# Mutations in a minibinder against 3-oxoacyl-ACP reductase

The target was 3-oxoacyl-ACP reductase from Alphaproteobacteria.

Target sequence: MIGLTRTLAREFGPDRIRVNAIAPGWVLTERQKKLWVTPESLAAHLSRQCLPDPIEPADMAGAVLFLASAASRMMTSQTLILDGGYISS

Starting binder sequence: MLLFKSVKKLNREYLEKVIEEIADEISYLIVIVIEKKKIDRFIERLKEFVKKSDPKIYYDLIAIKKLAYKLFKEFSKLGDKSERVLIAAIN

Modelled complex:
């Protein structure tokens, strides 16, 4: 995972090609809500996140847009952890 | 699963739909930002890099190369200064 991102960033940095990754936590989808997520399972997960809200597809989309934009022009070889501050015991 | 999208075509709603479809299957997304004028050089250098690659990442590189070829065909219809984003979803 991190090795692939770092390797590509190093290889292609001289061409000004940037390579970053997003490592998400639990991204709560509409499919999950319909099929298998229960209030109990969600509450258990959120009790281990610093932020009280579930991660949604929109949160991931925002991170992708940031990495694609000029706002991140000096970012390469990085992994953005987007997990609401999840702390595993 | 590997995805590619143009920066000019990427918007929040489209990305949300893509992420909705793949979120259960991925461990991370790789976001590669490439100018159109550099995509053919990217493909050529990636071919050479694949030949030297560690077996552990060989198949991921092959998948990225195939996606870059698809982007190359799409890019032939666009201006040279257009930036594009290659999004590789890794499970």
């Amino acid at each position: 995972m991190i090795g692939l991102t770092r390797t590509l960033a190093r290889e292609f940095g001289p061409d000004r090609i940037r390579v970053n990754a997003i490592a998400p936590g639990w991204v709560l989808t509409e499919r999950q809500k319909k099929l298998w997520v229960t209030p109990e399972s969600l509450a258990a997960h959120l009790s281990r996140q610093c932020l009280p809200d579930p991660i949604e597809p929109a949160d991931m989309a925002g991170a992708v847009l940031f990495l694609a934009s000029a706002a991140s022009r000096m970012m390469t070889s990085q992994t953005l952890i987007l997990d609401g501050g999840y702390i595993s015991s | 699963m590997l995805l590619f999208k143009s920066v000019k075509k990427l918007n929040r709603e489209y990305l949300e739909k893509v992420i909705e479809e793949i979120a259960d299957e991925i461990s991370y997304l790789i976001v590669i930002v490439i100018e159109k004028k550099k995509i053919d050089r990217f493909i050529e250098r990636l071919k050479e890099f694949v030949k030297k690659s560690d077996p552990k990442i060989y198949y991921d590189l092959i998948a990225i190369k195939k996606l870059a070829y698809k982007l190359f065909k799409e890019f032939s219809k666009l201006g040279d200064k257009s930036e594009r984003v290659l999004i590789a979803a890794i499970n």

All structures and outcomes described here were computed by a predictive model, not measured in an assay.

## The binder's helices and flanking residues

The first candidate combined the binder mutations E20S, A23Y and R45Y and was predicted to bind far more weakly than the starting design. Serine lost the hydrogen bonds that E20 had made to the backbone of target E30 and R31, and Y23 gave up alanine's contact with target V27. Y45 lay against target E11 and F12 but lacked arginine's salt bridges to target E11 and D15. Any of these losses could have contributed, and none of the mutations was kept.

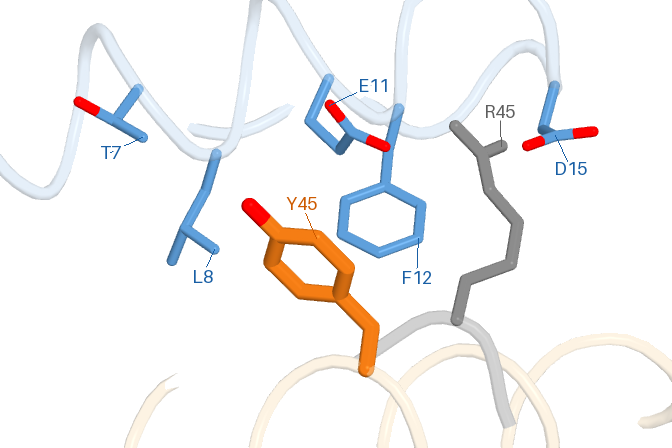
R45Y, with the old side chain in gray, the new one in orange, and target T7, L8, E11, F12 and D15 in blue. Each close-up shows one of several predicted models, with close polar atoms joined by dashes; the text counts only contacts that most of the models share.

N11A left computed binding about the same. This loop asparagine had only grazed target L65, and alanine made no lasting contact, so the side chain probably added little. The starting design remained the best design so far.

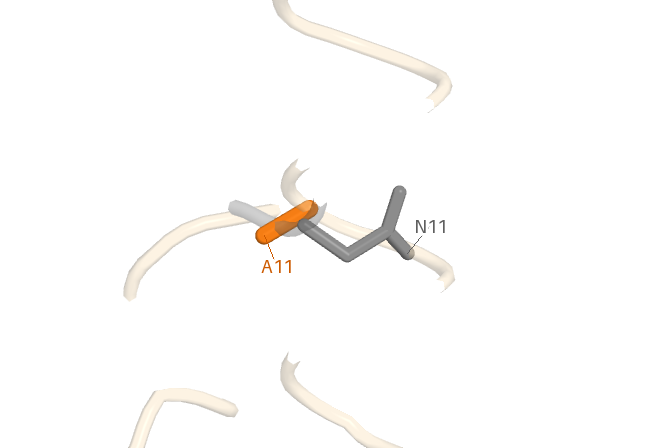
N11A, with no target residue near enough to be drawn.

Together, R12D, E16F and D24F were expected to reduce affinity. Binder R12 had formed a hydrogen bond with the backbone of target A58, and binder D24 another with target Q32. Both disappeared, although F16 rested on target A58 and A61, and F24 on Q32. Aromatic packing may have been a poor exchange for these polar contacts, but the individual effects could not be separated.

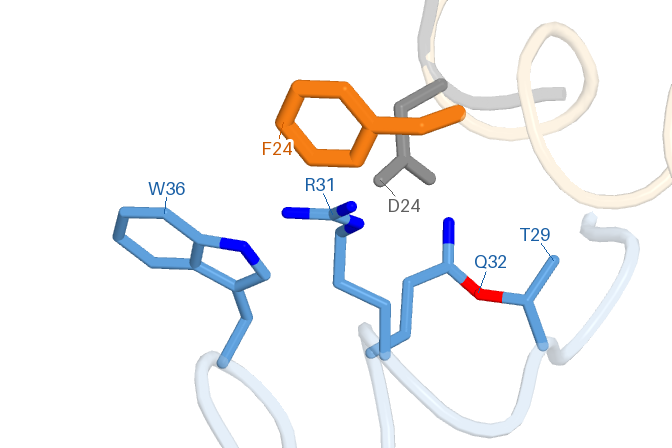
D24F beside target T29, R31, Q32 and W36.

With Y28I, in the binder's first strand, predicted binding was essentially unchanged. Isoleucine preserved the packing against target M1 and A21 but could not form tyrosine's hydrogen bond to the M1 backbone, which suggested that this bond was dispensable.

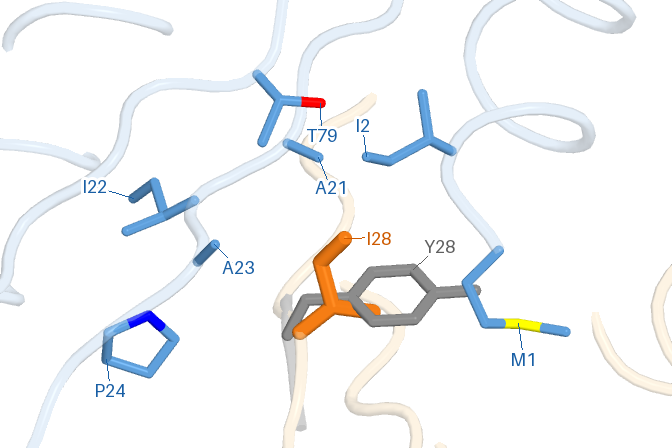
Y28I among target M1, I2, A21, I22 and T79.

D24S was expected to have little effect on affinity. Aspartate had packed against target Q32 and formed a hydrogen bond with it, whereas the shorter serine scarcely reached it. That interaction appeared to matter little on its own.

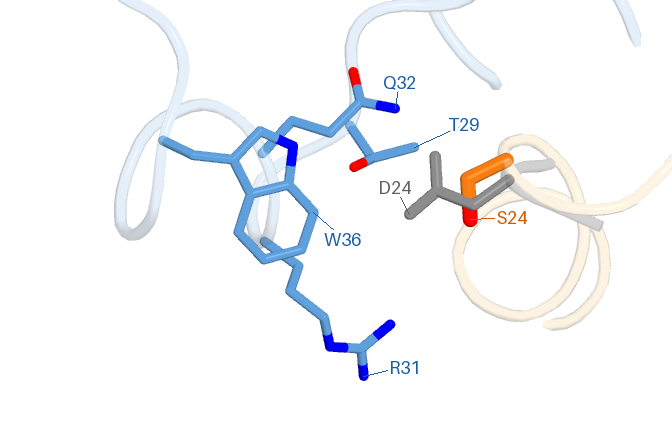
D24S near target T29, R31, Q32 and W36.

Computed binding held steady with L15M. Leucine, in the binder's first helix, had covered a hydrophobic patch formed by target A61, V64 and L65. Methionine still reached A61 and V64, and its similar size and nonpolar character probably made it an adequate substitute.

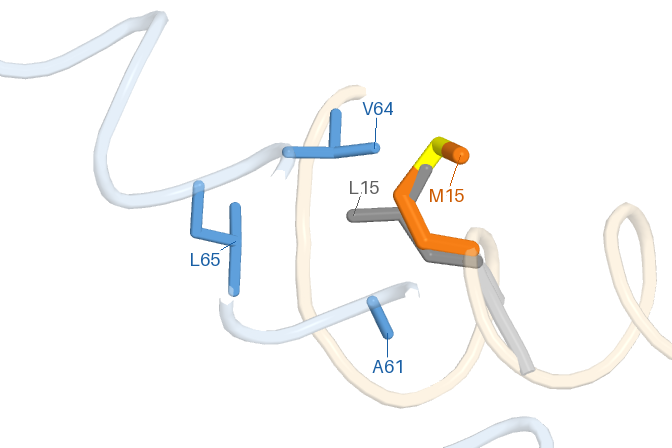
L15M facing target A61, V64 and L65.

A candidate carrying E16D, I34H and R45Y was predicted to bind much more weakly. Beforehand, binder E16 had touched target P57 and A58, binder I34 had touched target I17, and binder R45 had paired with target E11 and D15. The mutant could not be placed reliably on the target, so its contacts were unknown. R45Y had now appeared in two large predicted losses, though always with other mutations.

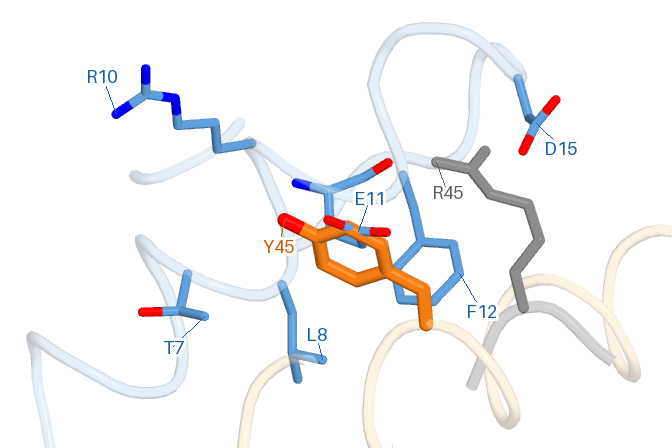
R45Y laid onto the earlier design's pose, near target R10, E11, F12 and D15.

E83T made no appreciable difference to computed binding. The glutamate, in the binder's second strand, had only brushed target A68, and threonine made no persistent contact, as might be expected at the edge of an interface. No mutation had yet been carried forward.

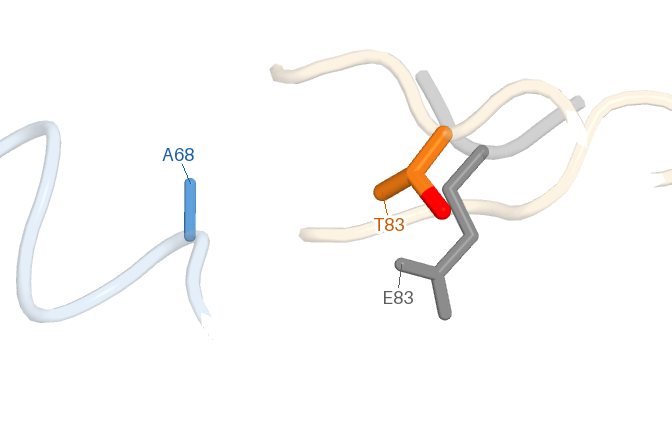
E83T next to target A68.

## The binder's first strand and the helices around it

The combination of S27N, R45K and D60N was predicted to bind more tightly than the starting design. K45 retained the salt bridge to target D15 and the hydrogen bond to the backbone of target E11, though not the salt bridge to E11. Like the residues they replaced, N27 only skimmed target A23 and P24, and N60 lay against target L4.

Elsewhere, binder I26 gained contact with target P24 and binder Y28 a hydrogen bond to target T79, while binder V33 lost its backbone bond to target R18. Removing a charge beside the nonpolar L4 may have helped, but no single mutation could be credited. All three were carried forward in the best design so far.

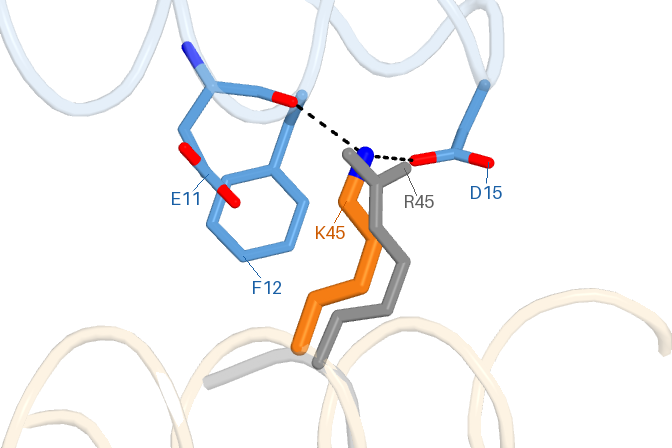
R45K with target E11, F12 and D15.

On this new background, L15E lowered computed binding. Of leucine's partners, target A61, V64 and L65, glutamate kept only A61. Binder L29 and V31 also lost their packing against target M60 and V64, respectively. Since methionine had been tolerated here, the likely problem was placing a charge on a hydrophobic patch.

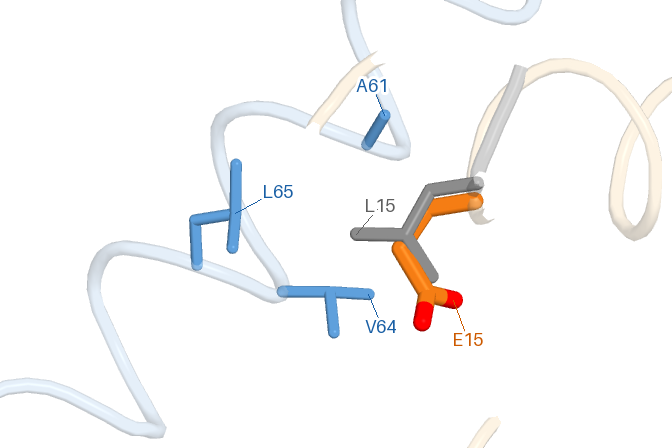
L15E opposite target A61, V64 and L65.

The E16L candidate was predicted to bind about as tightly as the best design so far. Leucine touched target P57 as well as A58, glutamate's partner in that design, but binder E20 lost its own contact with P57. Packing seemed to have been redistributed without a net gain, and E16 was retained.

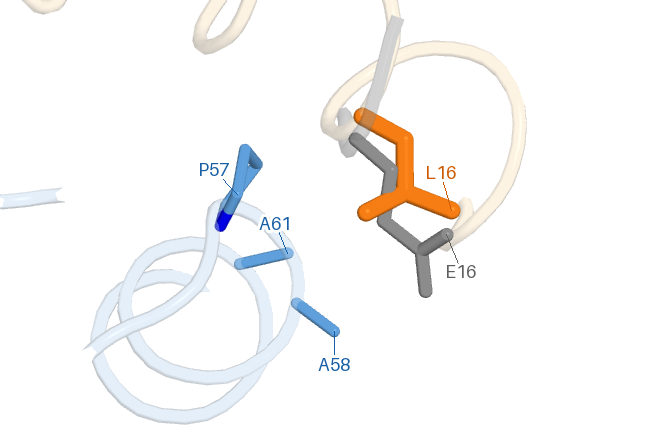
E16L alongside target P57, A58 and A61.

Introducing L3F, Y28E and Y59K left expected affinity roughly where it was. Binder positions 3 and 59 had no stable contact with the target before or after. E28 still touched target A21 but lacked tyrosine's hydrogen bonds to target T5 and T79. As with Y28I, tyrosine appeared replaceable, although compensation elsewhere could not be excluded. The mutations were not adopted.

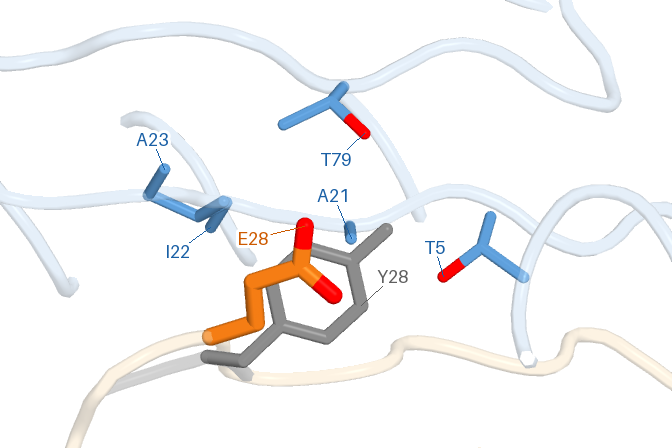
Y28E with target T5, A21, I22, A23 and T79.

F49I was expected to enhance affinity. In the binder's second helix, phenylalanine had rested on target T7 and E11, whereas isoleucine met E11 and F12. It thereby joined binder F42, K45 and L46 around the target's F12 ring, where a smaller, branched hydrophobic side chain may have fitted better. F49I was added to the three earlier mutations, giving the best design so far.

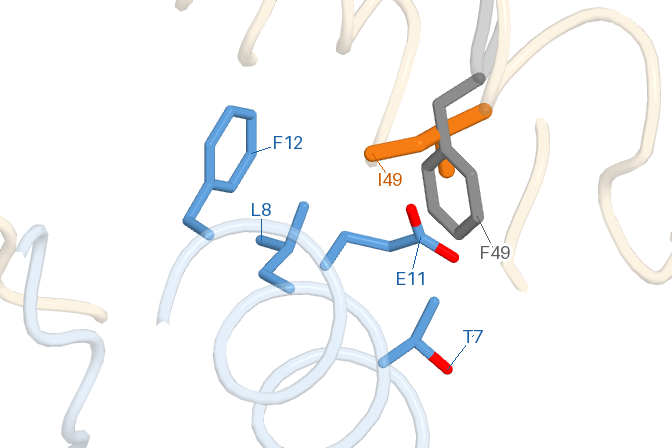
F49I beside target T7, L8, E11 and F12.

## The target's D15 loop and outlying binder positions

Computed binding went down when L3F, R12F and K38M were made together. F3 stayed clear of the target, while the binder's new F12 extended arginine's contact with target L65 to A58, G62 and A61. M38 touched target D15 but lost the hydrogen bonds that lysine had donated to the backbone of target D15 and R16. The wider packing at position 12 apparently did not make up for the other changes, and the candidate was set aside.

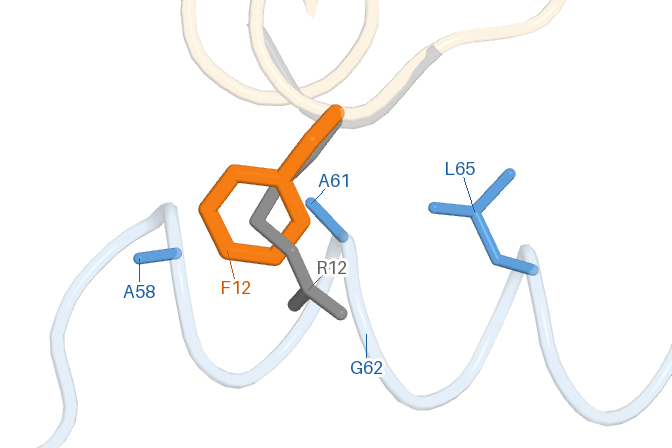
R12F against target A58, A61, G62 and L65.

K38M alone was also predicted to bind more weakly than the best design so far. Methionine again lay against target D15, without lysine's backbone hydrogen bonds or its packing on target I17. Lysine's amino group can donate hydrogen bonds to the exposed carbonyls of a loop, which a methionine side chain cannot do. This loss could also have accounted for the preceding result.

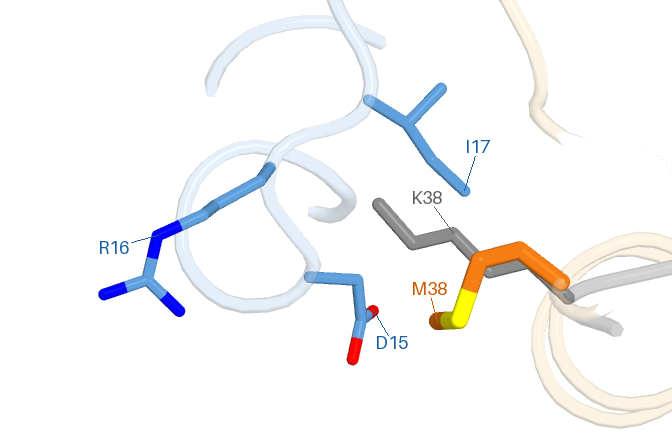
K38M at target D15, R16 and I17.

K8A, L71A and L86M were jointly expected to reduce affinity. None of these binder positions had a lasting contact with the target in either form, so direct contacts did not explain the result. Binder L10 and E16 lost contact with target L65 and P57, respectively, possibly through a shift in the binder's own packing.

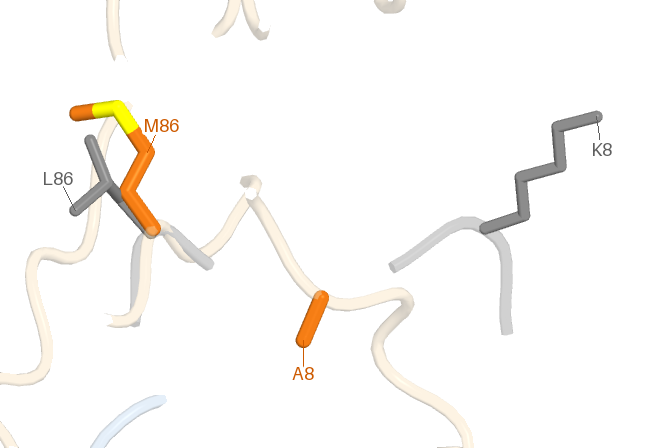
K8A and L86M, with the old binder laid onto the new pose and no target residue close enough to be drawn.

With K45E, computed binding fell sharply. Glutamate still lay against target F12, but the hydrogen bond to the backbone of target E11 was gone, and the salt bridge to target D15 gave way to two neighboring negative charges. Repulsion in place of attraction was the likely cause. A need for positive charge here also fitted the results with arginine, lysine and both tyrosine candidates.

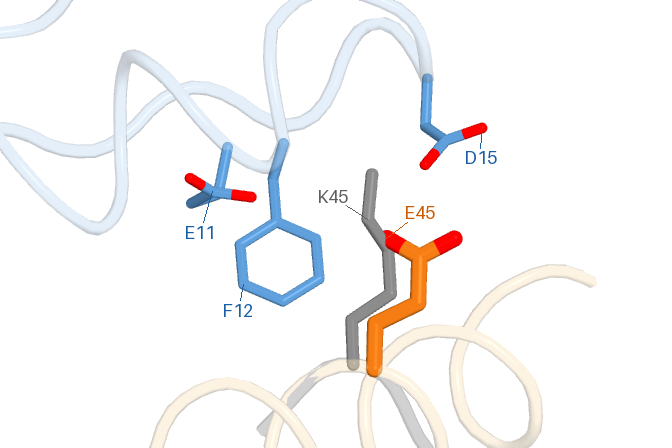
K45E near target E11, F12 and D15.

The candidate with Y28V, K38N and L61R was predicted to bind far more weakly. V28 touched only target M1, whereas tyrosine had also reached I2, T5, A21 and T79. N38 kept the hydrogen bond to the backbone of target D15 but not that to R16, and R61 lost leucine's packing against target L4 and L8. Earlier tolerance at position 28 cast suspicion on the other two mutations, especially the charge introduced at a hydrophobic site, but none was tested alone.

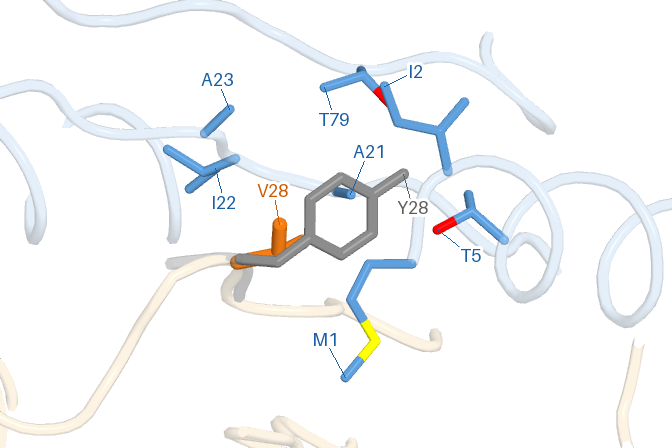
Y28V among target M1, I2, T5, A21 and T79.

## The whole interface

The best design overall carried S27N, R45K, F49I and D60N. It was predicted to bind more tightly than the starting design, and its interface was modelled with confidence.

Final binder sequence: MLLFKSVKKLNREYLEKVIEEIADEINYLIVIVIEKKKIDRFIEKLKEIVKKSDPKIYYNLIAIKKLAYKLFKEFSKLGDKSERVLIAAIN

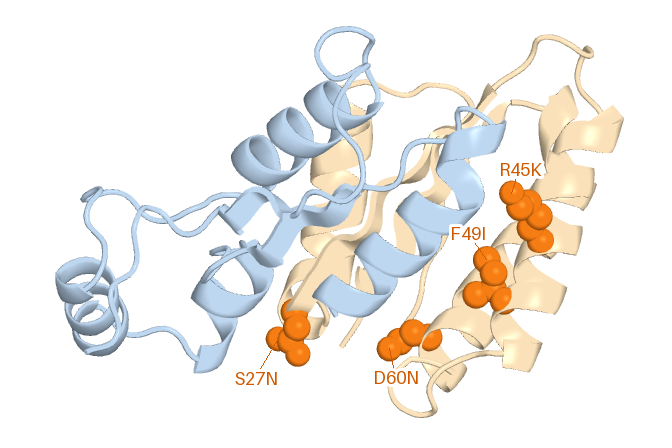
The final complex, with the target in pale blue, the binder in pale orange and the side chains that differ from the start as orange spheres.

The predictions favored positively charged hydrogen-bond donors facing target E11, D15 and R16. Binder K45 supplied a salt bridge to D15, and binder K38 bonded to the loop's backbone. Next to these, hydrophobic binder residues F42, L46 and I49 gathered around target F12, with isoleucine preferred to phenylalanine at position 49.

The modelled interface also drew on nonpolar packing. Binder position 15 accepted leucine or methionine against target A61 and V64, and binder L61 covered target L4 and L8. Binder L29 and V31 paired through their backbones with target I22 and N20, and binder E20 bonded to the backbone of target E30 and R31. Support for these was less direct, since positions 20 and 61 were changed only in combinations, and 29 and 31 not at all.

The predictions argued against negative charge at binder positions 45 and 15 and against removing the donor at 38. More tentatively, they disfavored tyrosine at 45 and arginine at 61. The single mutations tried at 11, 16, 24, 28 and 83 made little difference, whereas one set of changes away from the interface lowered computed binding, so such positions could not be assumed free to vary.